An arginine, the only positively charged side chain of the binding site, stood in the last strand of the target, an AA1-like domain-containing protein from Pleosporineae. A 68-residue minibinder was varied against this site. All structures and binding outcomes were computed rather than measured and should be read as predictions.

Target sequence: MQFTTALFALAAATAANAASDLGAWNVTIESNSAANGYKSRTVLADFASDAYAGDDVIRTVCKYEFIPGADGAKETESCEPNTFSYEYDGTTVKVQQNIEKPNPMTVFGEAPLTQTMQPGGAGRSYKGNAIFDATRAIA

Starting binder: QEVTLELNTKNTSYEQSKEILRMFLRSVKGKVLDKSVDVKDMSDKEKDEFIEKLLKELPEGITLTIKN

Backbone model:
């Protein structure tokens, strides 16, 4: 898994240089659920561009968790670093990234991302990946 | 594929705006919608002249969309 993740990050950097210098993402979303109503989601997002290449690729991990409870559910979500955010509706992922190089701006992208069930485990696990370019920027 | 830049020149210095526009025009290839201009065919000098015209004509904000 970790070797494959490193290869995707390198490939995303190469793809970003081919199409535009607004950048590109390699996004992986894993969703997990259990019979008691527990849910979690992990998003891995690697952002690359001419200005963010090699060791400078921005690697983000977002964690979402829903813990059911009799007196109220607990729900949390955060991204580290917090310069990245996403929306995922089960079909389309939409992302944004604040960047500082070569100049401060916010870049946006979106792509279809289909998850497929992963074998094994005590609950249901779904995983999907998409690689796509940024197509909008605000500065 | 369409690629769009929205530049708020109110919060961005003139020199920063020029650098952002130059980066954007360098990083995309295709035609600027509404202008019938293909940025791939522009020399660096032509791009700079186009940028100066945009900043002069649209001092409060610039939206560029290029169809690749």
């Amino acid at each position: 898994m970790q070797f494959t993740t490193a290869l995707f990050a390198l490939a995303a950097a190469t793809a970003a240089n081919a199409a535009s210098d607004l950048g590109a993402w390699n996004v992986t979303i894993e969703s997990n659920s259990a019979a008691n109503g527990y849910k979690s989601r992990t998003v891995l997002a690697d952002f690359a561009s001419d200005a963010y290449a090699g060791d400078d690729v921005i690697r983000t991990v977002c964690k979402y968790e829903f813990i059911p409870g009799a007196d109220g559910a607990k729900e949390t979500e955060s991204c580290e670093p917090n310069t990245f955010s996403y929306e995922y509706d089960g079909t389309t992922v939409k992302v944004q990234q604040n960047i500082e190089k070569p100049n401060p701006m916010t870049v946006f992208g979106e792509a279809p991302l289909t998850q497929t069930m992963q074998p094994g485990g005590a609950g249901r696990s779904y995983k999907g990946n998409a690689i796509f370019d940024a197509t909008r920027a605000i500065a | 594929q369409e690629v769009t830049l929205e530049l708020n020149t109110k919060n961005t210095s003139y020199e920063q705006s020029k650098e952002i526009l130059r980066m954007f025009l360098r990083s995309v290839k295709g035609k600027v919608l509404d202008k019938s201009v293909d940025v791939k065919d522009m020399s660096d000098k032509e791009k700079d002249e186009f940028i100066e015209k945009l900043l002069k004509e649209l001092p409060e904000g610039i939206t560029l969309t290029i169809k690749n």

The binder's first strand paired with the target's last, with Thr4, Glu6 and Asn8 forming backbone hydrogen bonds along target Thr135, Ala137 and Ala139. From the binder's first helix, Ile20, Met23, Phe24 and Ser27 covered a neighbouring patch that included target Asp21, Leu22, Pro102, Asn103 and Met105. Each design was compared with its parent sequence, the best found up to that point.

## Design 1

The Asn8Leu, Gln16Tyr and Met23Leu variant was predicted to be a far worse binder than the parent sequence. Asn8 had bonded to the backbone of target Ala139, Met23 had rested against target Leu22, Pro102 and Met105, and Gln16 had been peripheral. Branched leucine may fit that patch less well than flexible methionine, but no reliable complex emerged to show this.

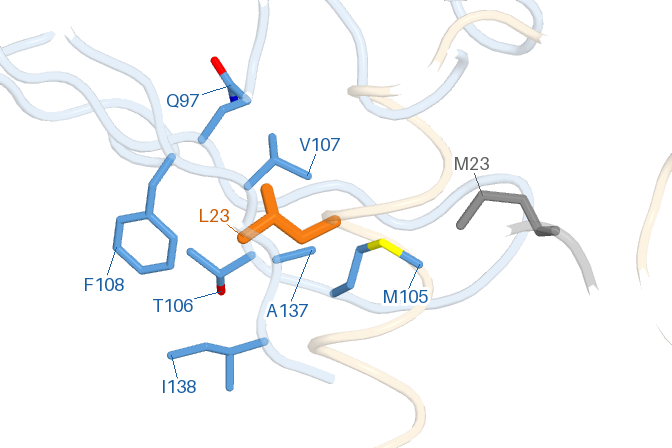
Met23Leu overlaid on the parent pose near target Met105 and Ala137, with the old side chain gray, the new one orange and target residues blue. Each close-up shows one of several predicted models, with close polar atoms joined by dashes; the text counts only contacts that most of the models share.

## Design 2

Bearing Thr12Leu, Ile20Tyr and Ser27Leu, the binder was predicted to bind far more strongly. In a shifted pose, Tyr20 kept isoleucine's contacts with target Asn103 and Ala139, gave up Met105 and hydrogen-bonded to the Pro104 backbone. Tyrosine plausibly suited this loop by offering both a ring and a hydroxyl. Leu27 formed a backbone hydrogen bond with target Asp21, which serine had simply touched, while loop residue 12 stayed off the interface. All three mutations were carried forward, their contributions unseparated.

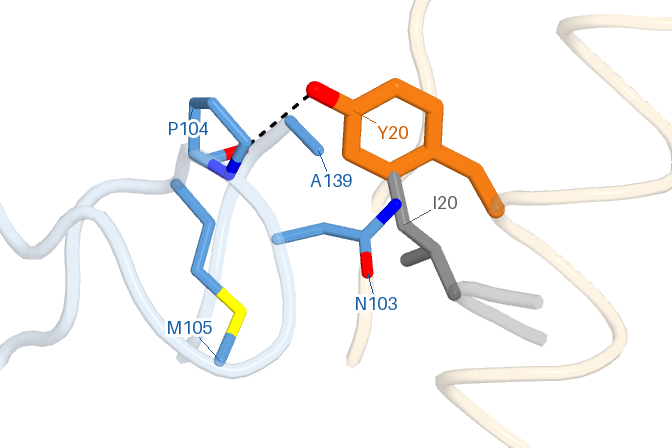
Ile20Tyr beside target Asn103, Pro104, Met105 and Ala139.

## Design 3

Introduced into the new parent sequence, Glu2Thr, Tyr20Met and Met23Ser produced a large loss in predicted binding. Met20 lacked the hydrogen bond to target Pro104, and Ser23 kept target Asn103 but lost Pro102 and Met105. Position 2 remained marginal, so poorer helix packing was the likelier cause.

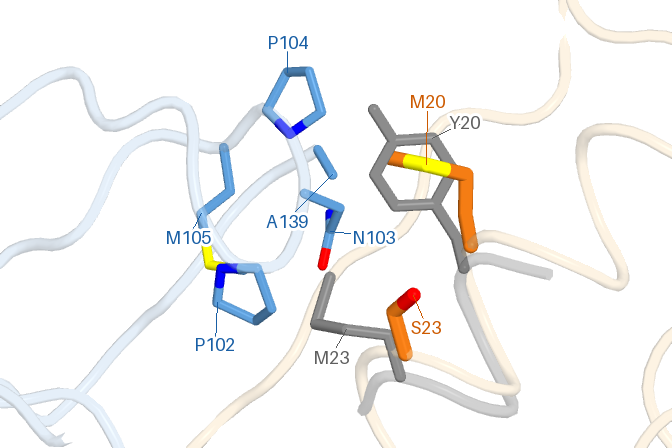
Tyr20Met and Met23Ser beside target Pro102 to Met105.

## Design 4

With Gln1Lys, Leu27Val and Gly30Trp, the modelled interface was far worse than that of the parent sequence. Gln1 had hydrogen-bonded to target Asp133, and Leu27 and Gly30 to the backbones of target Asp21 and Ala19. Tryptophan may have strained the binder's loop, although the variant could not be placed reliably.

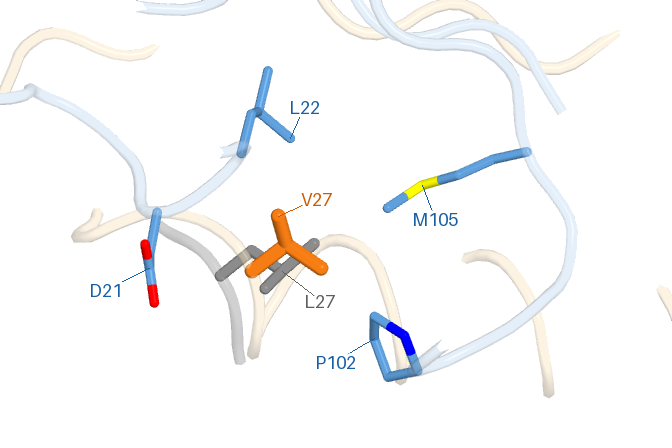
Leu27Val overlaid on the parent pose near target Asp21, Leu22 and Pro102.

## Design 5

The computed effect of Glu6Leu, Glu19Tyr and Lys29Met was to weaken binding greatly. Leucine could not keep Glu6's salt bridge to target Arg136. Glu19 had grazed target Asn103, and Lys29 had lain against target Ala19 and Ser20. Without a dependable pose, the loss could not be assigned.

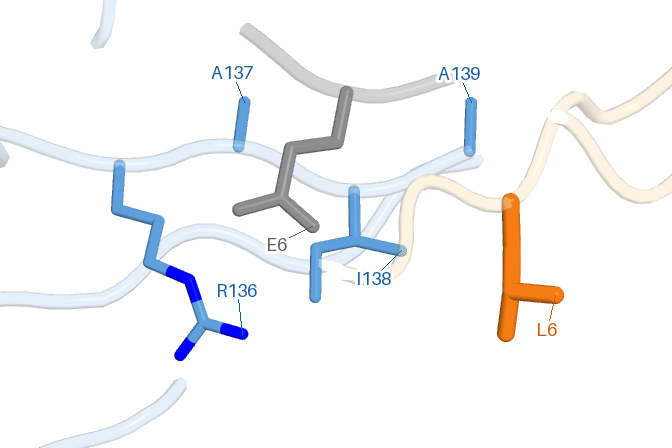
Glu6Leu overlaid on the parent pose near target Arg136 to Ala139.

## Design 6

For Lys29Gly with Leu58Tyr, predicted affinity went up. Gly29 gave up lysine's contacts with target Ala19 and Ser20, and loop residue 58 had no lasting contact before or after. Elsewhere, Asn8 gained another hydrogen bond to target Ala139, and Leu5 moved from target Leu22 to Ala137, suggesting an indirect benefit to strand pairing. Both mutations joined the parent sequence.

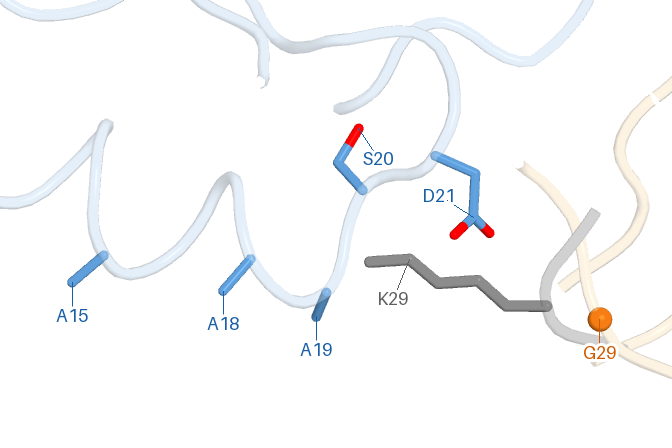
Lys29Gly beside target Ala19, Ser20 and Asp21.

## Design 7

The Val3Ile and Val28Ser variant was a worse predicted binder than this parent sequence. Val3 had touched both Leu22 and Thr135 of the target, whereas Ile3 kept only Leu22, perhaps because it was too large to sit between them. In the loop, Ser28 lost a faint contact with target Asp21.

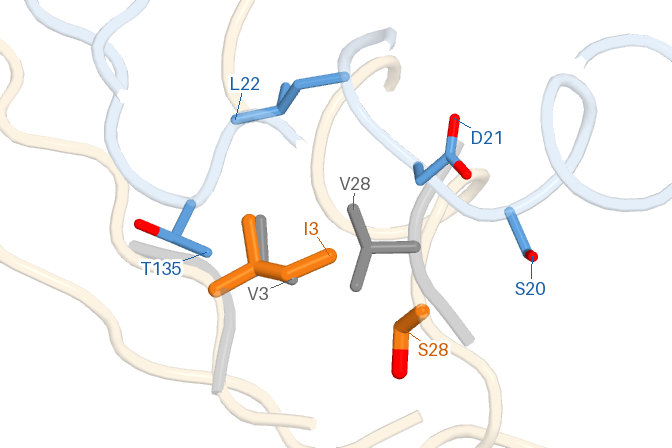
Val3Ile and Val28Ser beside target Asp21, Leu22 and Thr135.

## Design 8

Carrying Glu6Arg, Asn8Glu and Tyr20Phe, the binder was expected to bind far less strongly. Backbone pairing survived, but Arg6 replaced the salt bridge to target Arg136 with a like charge, and Glu8 lost the extra bond to target Ala139. Phe20, lacking the hydroxyl, retained only target Asn103. Any of these losses could have contributed.

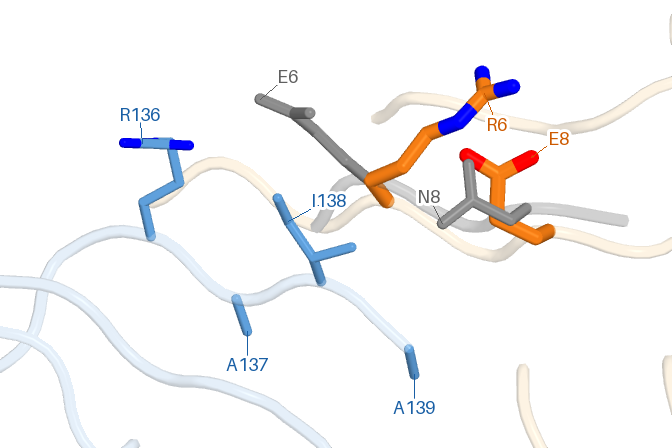
Glu6Arg and Asn8Glu beside target Arg136 to Ala139.

## Design 9

Together, Val3Gln, Glu6Ile and Tyr20His produced a large predicted loss in binding. No trustworthy pose was found. The mutations put a polar group where valine had met target Leu22, removed the charge facing target Arg136 and shortened the side chain that had reached target Pro104.

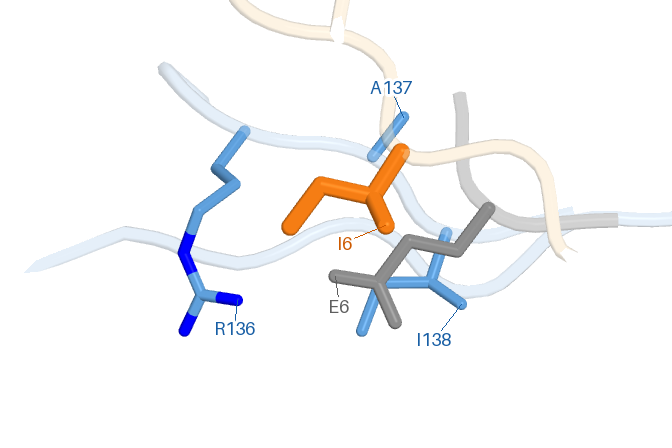
Glu6Ile beside target Arg136, Ala137 and Ile138.

## Design 10

The interface computed for Gln1Asp, Tyr20Ile and Leu27Asn was much poorer than the parent's. Asp1 lost target Asp133 and Thr135, possibly through repulsion between the acids. Ile20 still touched target Asn103 and Ala139 but lost Pro104, and Asn27 only brushed target Asn17 to Asp21 and Asp50.

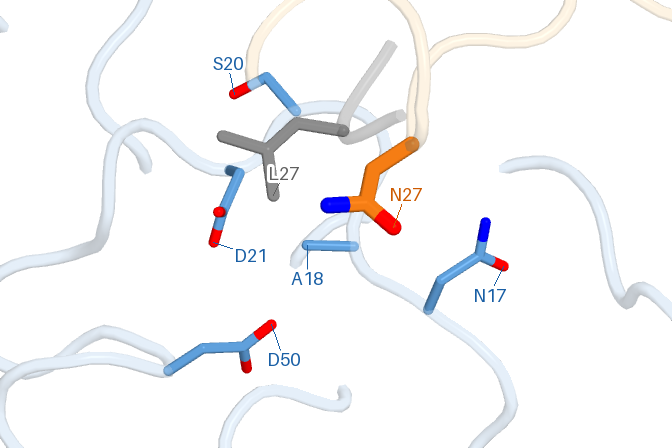
Leu27Asn near target Asn17, Asp21 and Asp50, with the parent overlaid on the new pose.

## Design 11

Tyr20Ile, Val28Ala and Leu64Phe sharply weakened predicted binding. The binder's position became uncertain. Val28 had only grazed target Asp21, and Leu64, in the second strand, had made no steady contact. Losing tyrosine's bond to target Pro104 was therefore a plausible cause, though effects on the binder's fold remained possible.

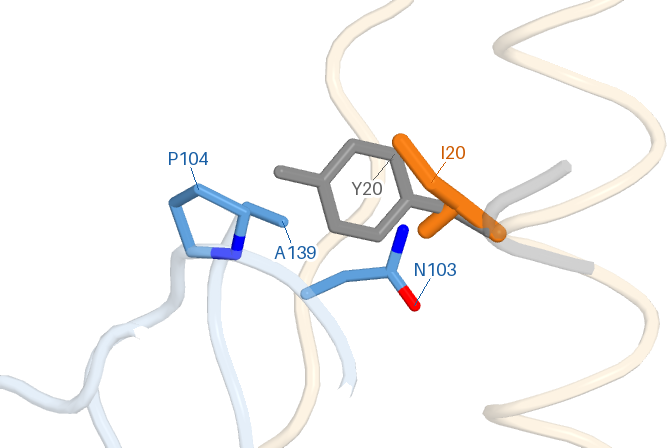
Tyr20Ile overlaid on the parent pose near target Asn103, Pro104 and Ala139.

## Design 12

With Tyr20Phe and Val28Arg, predicted affinity fell steeply. No well-defined complex was obtained. Phenylalanine kept the ring but could not bond to target Pro104, which pointed to the hydroxyl, although a bulky arginine at the marginal position 28 may also have hurt.

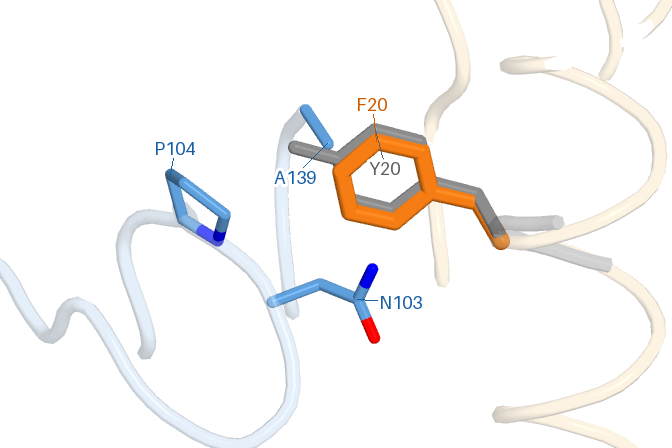
Tyr20Phe overlaid on the parent pose near target Asn103, Pro104 and Ala139.

## Design 13

The Val3Gln and Tyr20Leu variant was modelled as a far worse binder. It had no settled pose. Glutamine was presumably too long and polar for valine's place against target Leu22 and Thr135, and leucine offered no hydrogen bond to target Pro104.

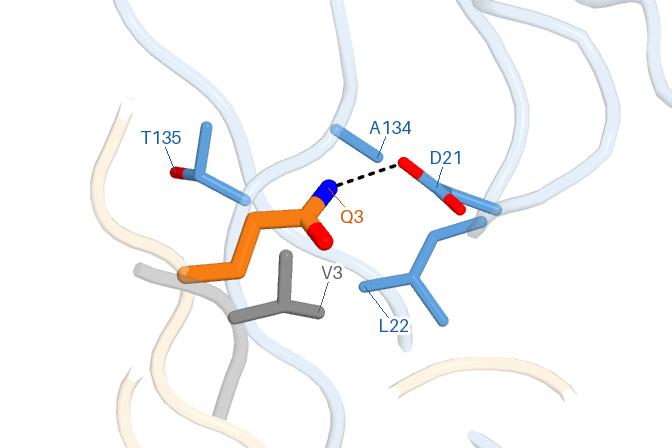
Val3Gln beside target Leu22 and Thr135.

## Design 14

Bearing Val3His, Thr4Tyr and Val28Arg, the binder was predicted to bind much more weakly. Val3 had sat against target Leu22, Thr4 had paired with target Thr135 and Ala137, and Val28 had been peripheral. Adjacent rings may have disturbed the strand, but the complex was too uncertain to tell.

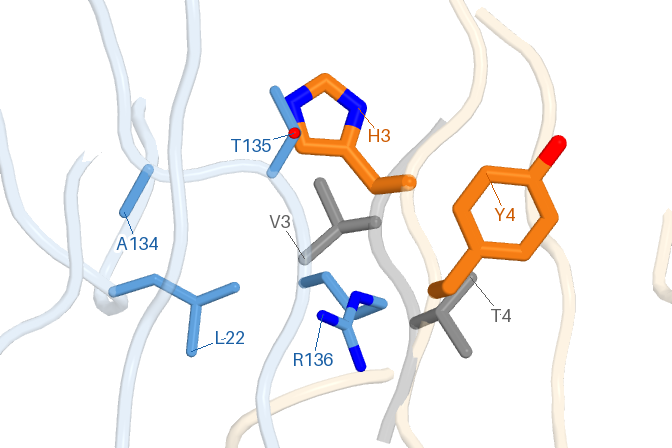
Thr4Tyr and Val3His beside target Leu22, Thr135 and Arg136.

## Design 15

Introduced into the parent sequence, Leu5Ile, Glu6Gly and Leu27Ile produced little net change in predicted binding. Gly6 kept its backbone bonds but lost the salt bridge to target Arg136 and the contact with Ile138, while Ile5 loosened from target Ala137. In possible compensation, Ile27 settled more closely against target Asp21, Leu22 and Pro102, and Phe24 gained target Met105 and Ala137. The salt bridge thus appeared dispensable in this setting. The parent sequence was retained.

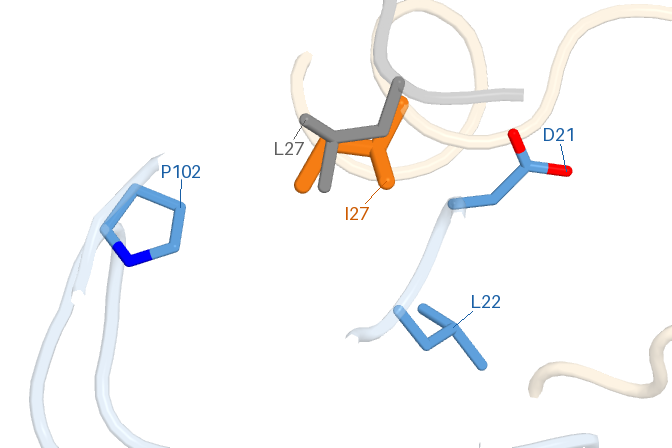
Leu27Ile beside target Asp21, Leu22 and Pro102.

## Design 16

For Thr4Asp, Glu19Phe and Tyr20Thr, the predicted interface was far worse. No credible pose remained. The helix lost the side chains that had hydrogen-bonded to target Asn103 and Pro104, and aspartate, a poor strand former, may have weakened pairing with target Thr135 and Ala137.

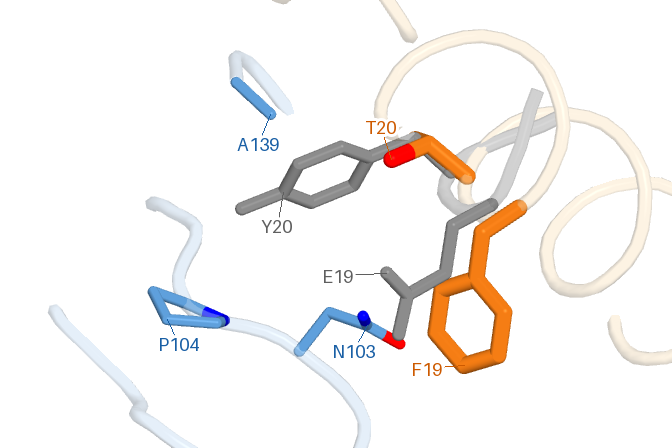
Tyr20Thr and Glu19Phe overlaid on the parent pose near target Asn103 and Pro104.

## Design 17

The modelled effect of Leu27Arg and Val28Ala was to weaken binding. Arg27 traded light contacts with target Asp21, Leu22 and Pro102 for a salt bridge to Asp50, and residue 28 skimmed target Ala19 instead of Asp21. Asn8 also lost its extra bond to target Ala139. The new charge pair apparently did not offset these changes.

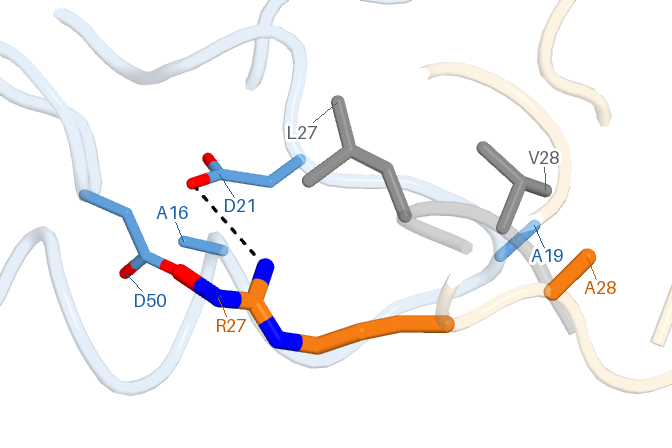
Leu27Arg and Val28Ala near target Ala19, Asp21 and Asp50, with the parent overlaid on the new pose.

## Design 18

With Glu6Lys and Tyr20Phe, expected affinity dropped greatly. The binder could not be positioned with confidence. Lysine may have repelled target Arg136, while phenylalanine again lacked the hydroxyl for target Pro104.

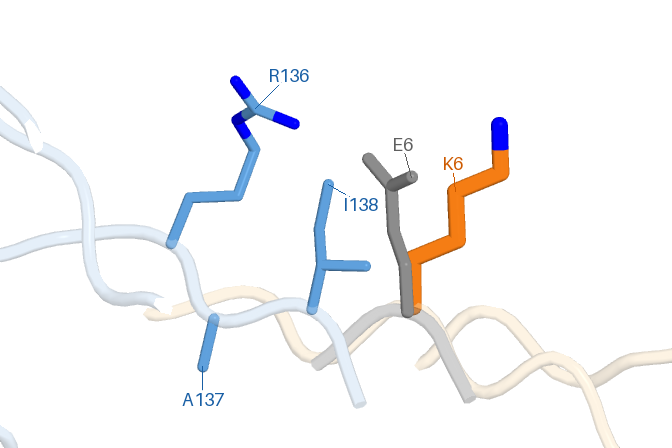
Glu6Lys overlaid on the parent pose near target Arg136 and Ile138.

## The final design and the target's preferences

Design 6 was the best overall and was predicted to bind far better than the start, with a confidently modelled interface. It carried Thr12Leu, Ile20Tyr, Ser27Leu, Lys29Gly and Leu58Tyr.

Final binder: QEVTLELNTKNLSYEQSKEYLRMFLRLVGGKVLDKSVDVKDMSDKEKDEFIEKLLKEYPEGITLTIKN

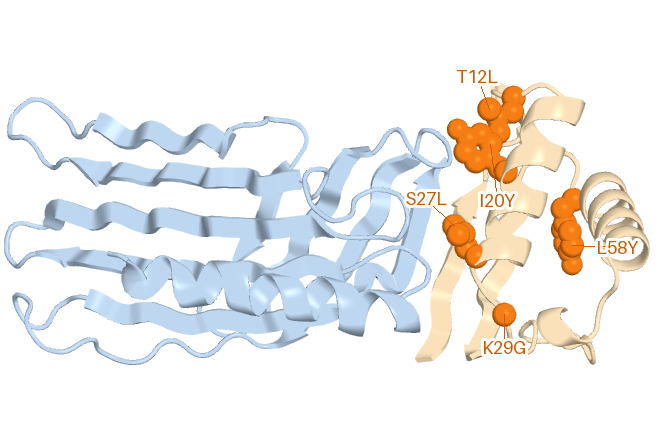
The final complex, with the target pale blue, the binder pale orange and side chains that differ from the start as orange spheres.

The predictions favored a binder strand paired through residues 4, 6 and 8 with target Thr135 to Ala139. Because mutations always came in groups, side-chain preferences were inferences. Along this strand they pointed to glutamine at 1 for target Asp133, compact valine at 3 against target Leu22 and Thr135, and asparagine at 8 for target Ala139. Glutamate at 6 complemented target Arg136, although glycine was tolerated in one combination.

On the helix, the predictions most consistently favored tyrosine at 20, bonded to the backbone of target Pro104: every design that replaced it fared far worse. They also favored glutamate at 19 for target Asn103, methionine at 23 against target Pro102 and Met105, and leucine or isoleucine at 27. They argued against larger or polar residues at 3, positive or branched hydrophobic residues at 6, shorter side chains at 23, asparagine or arginine at 27, and replacing Val28.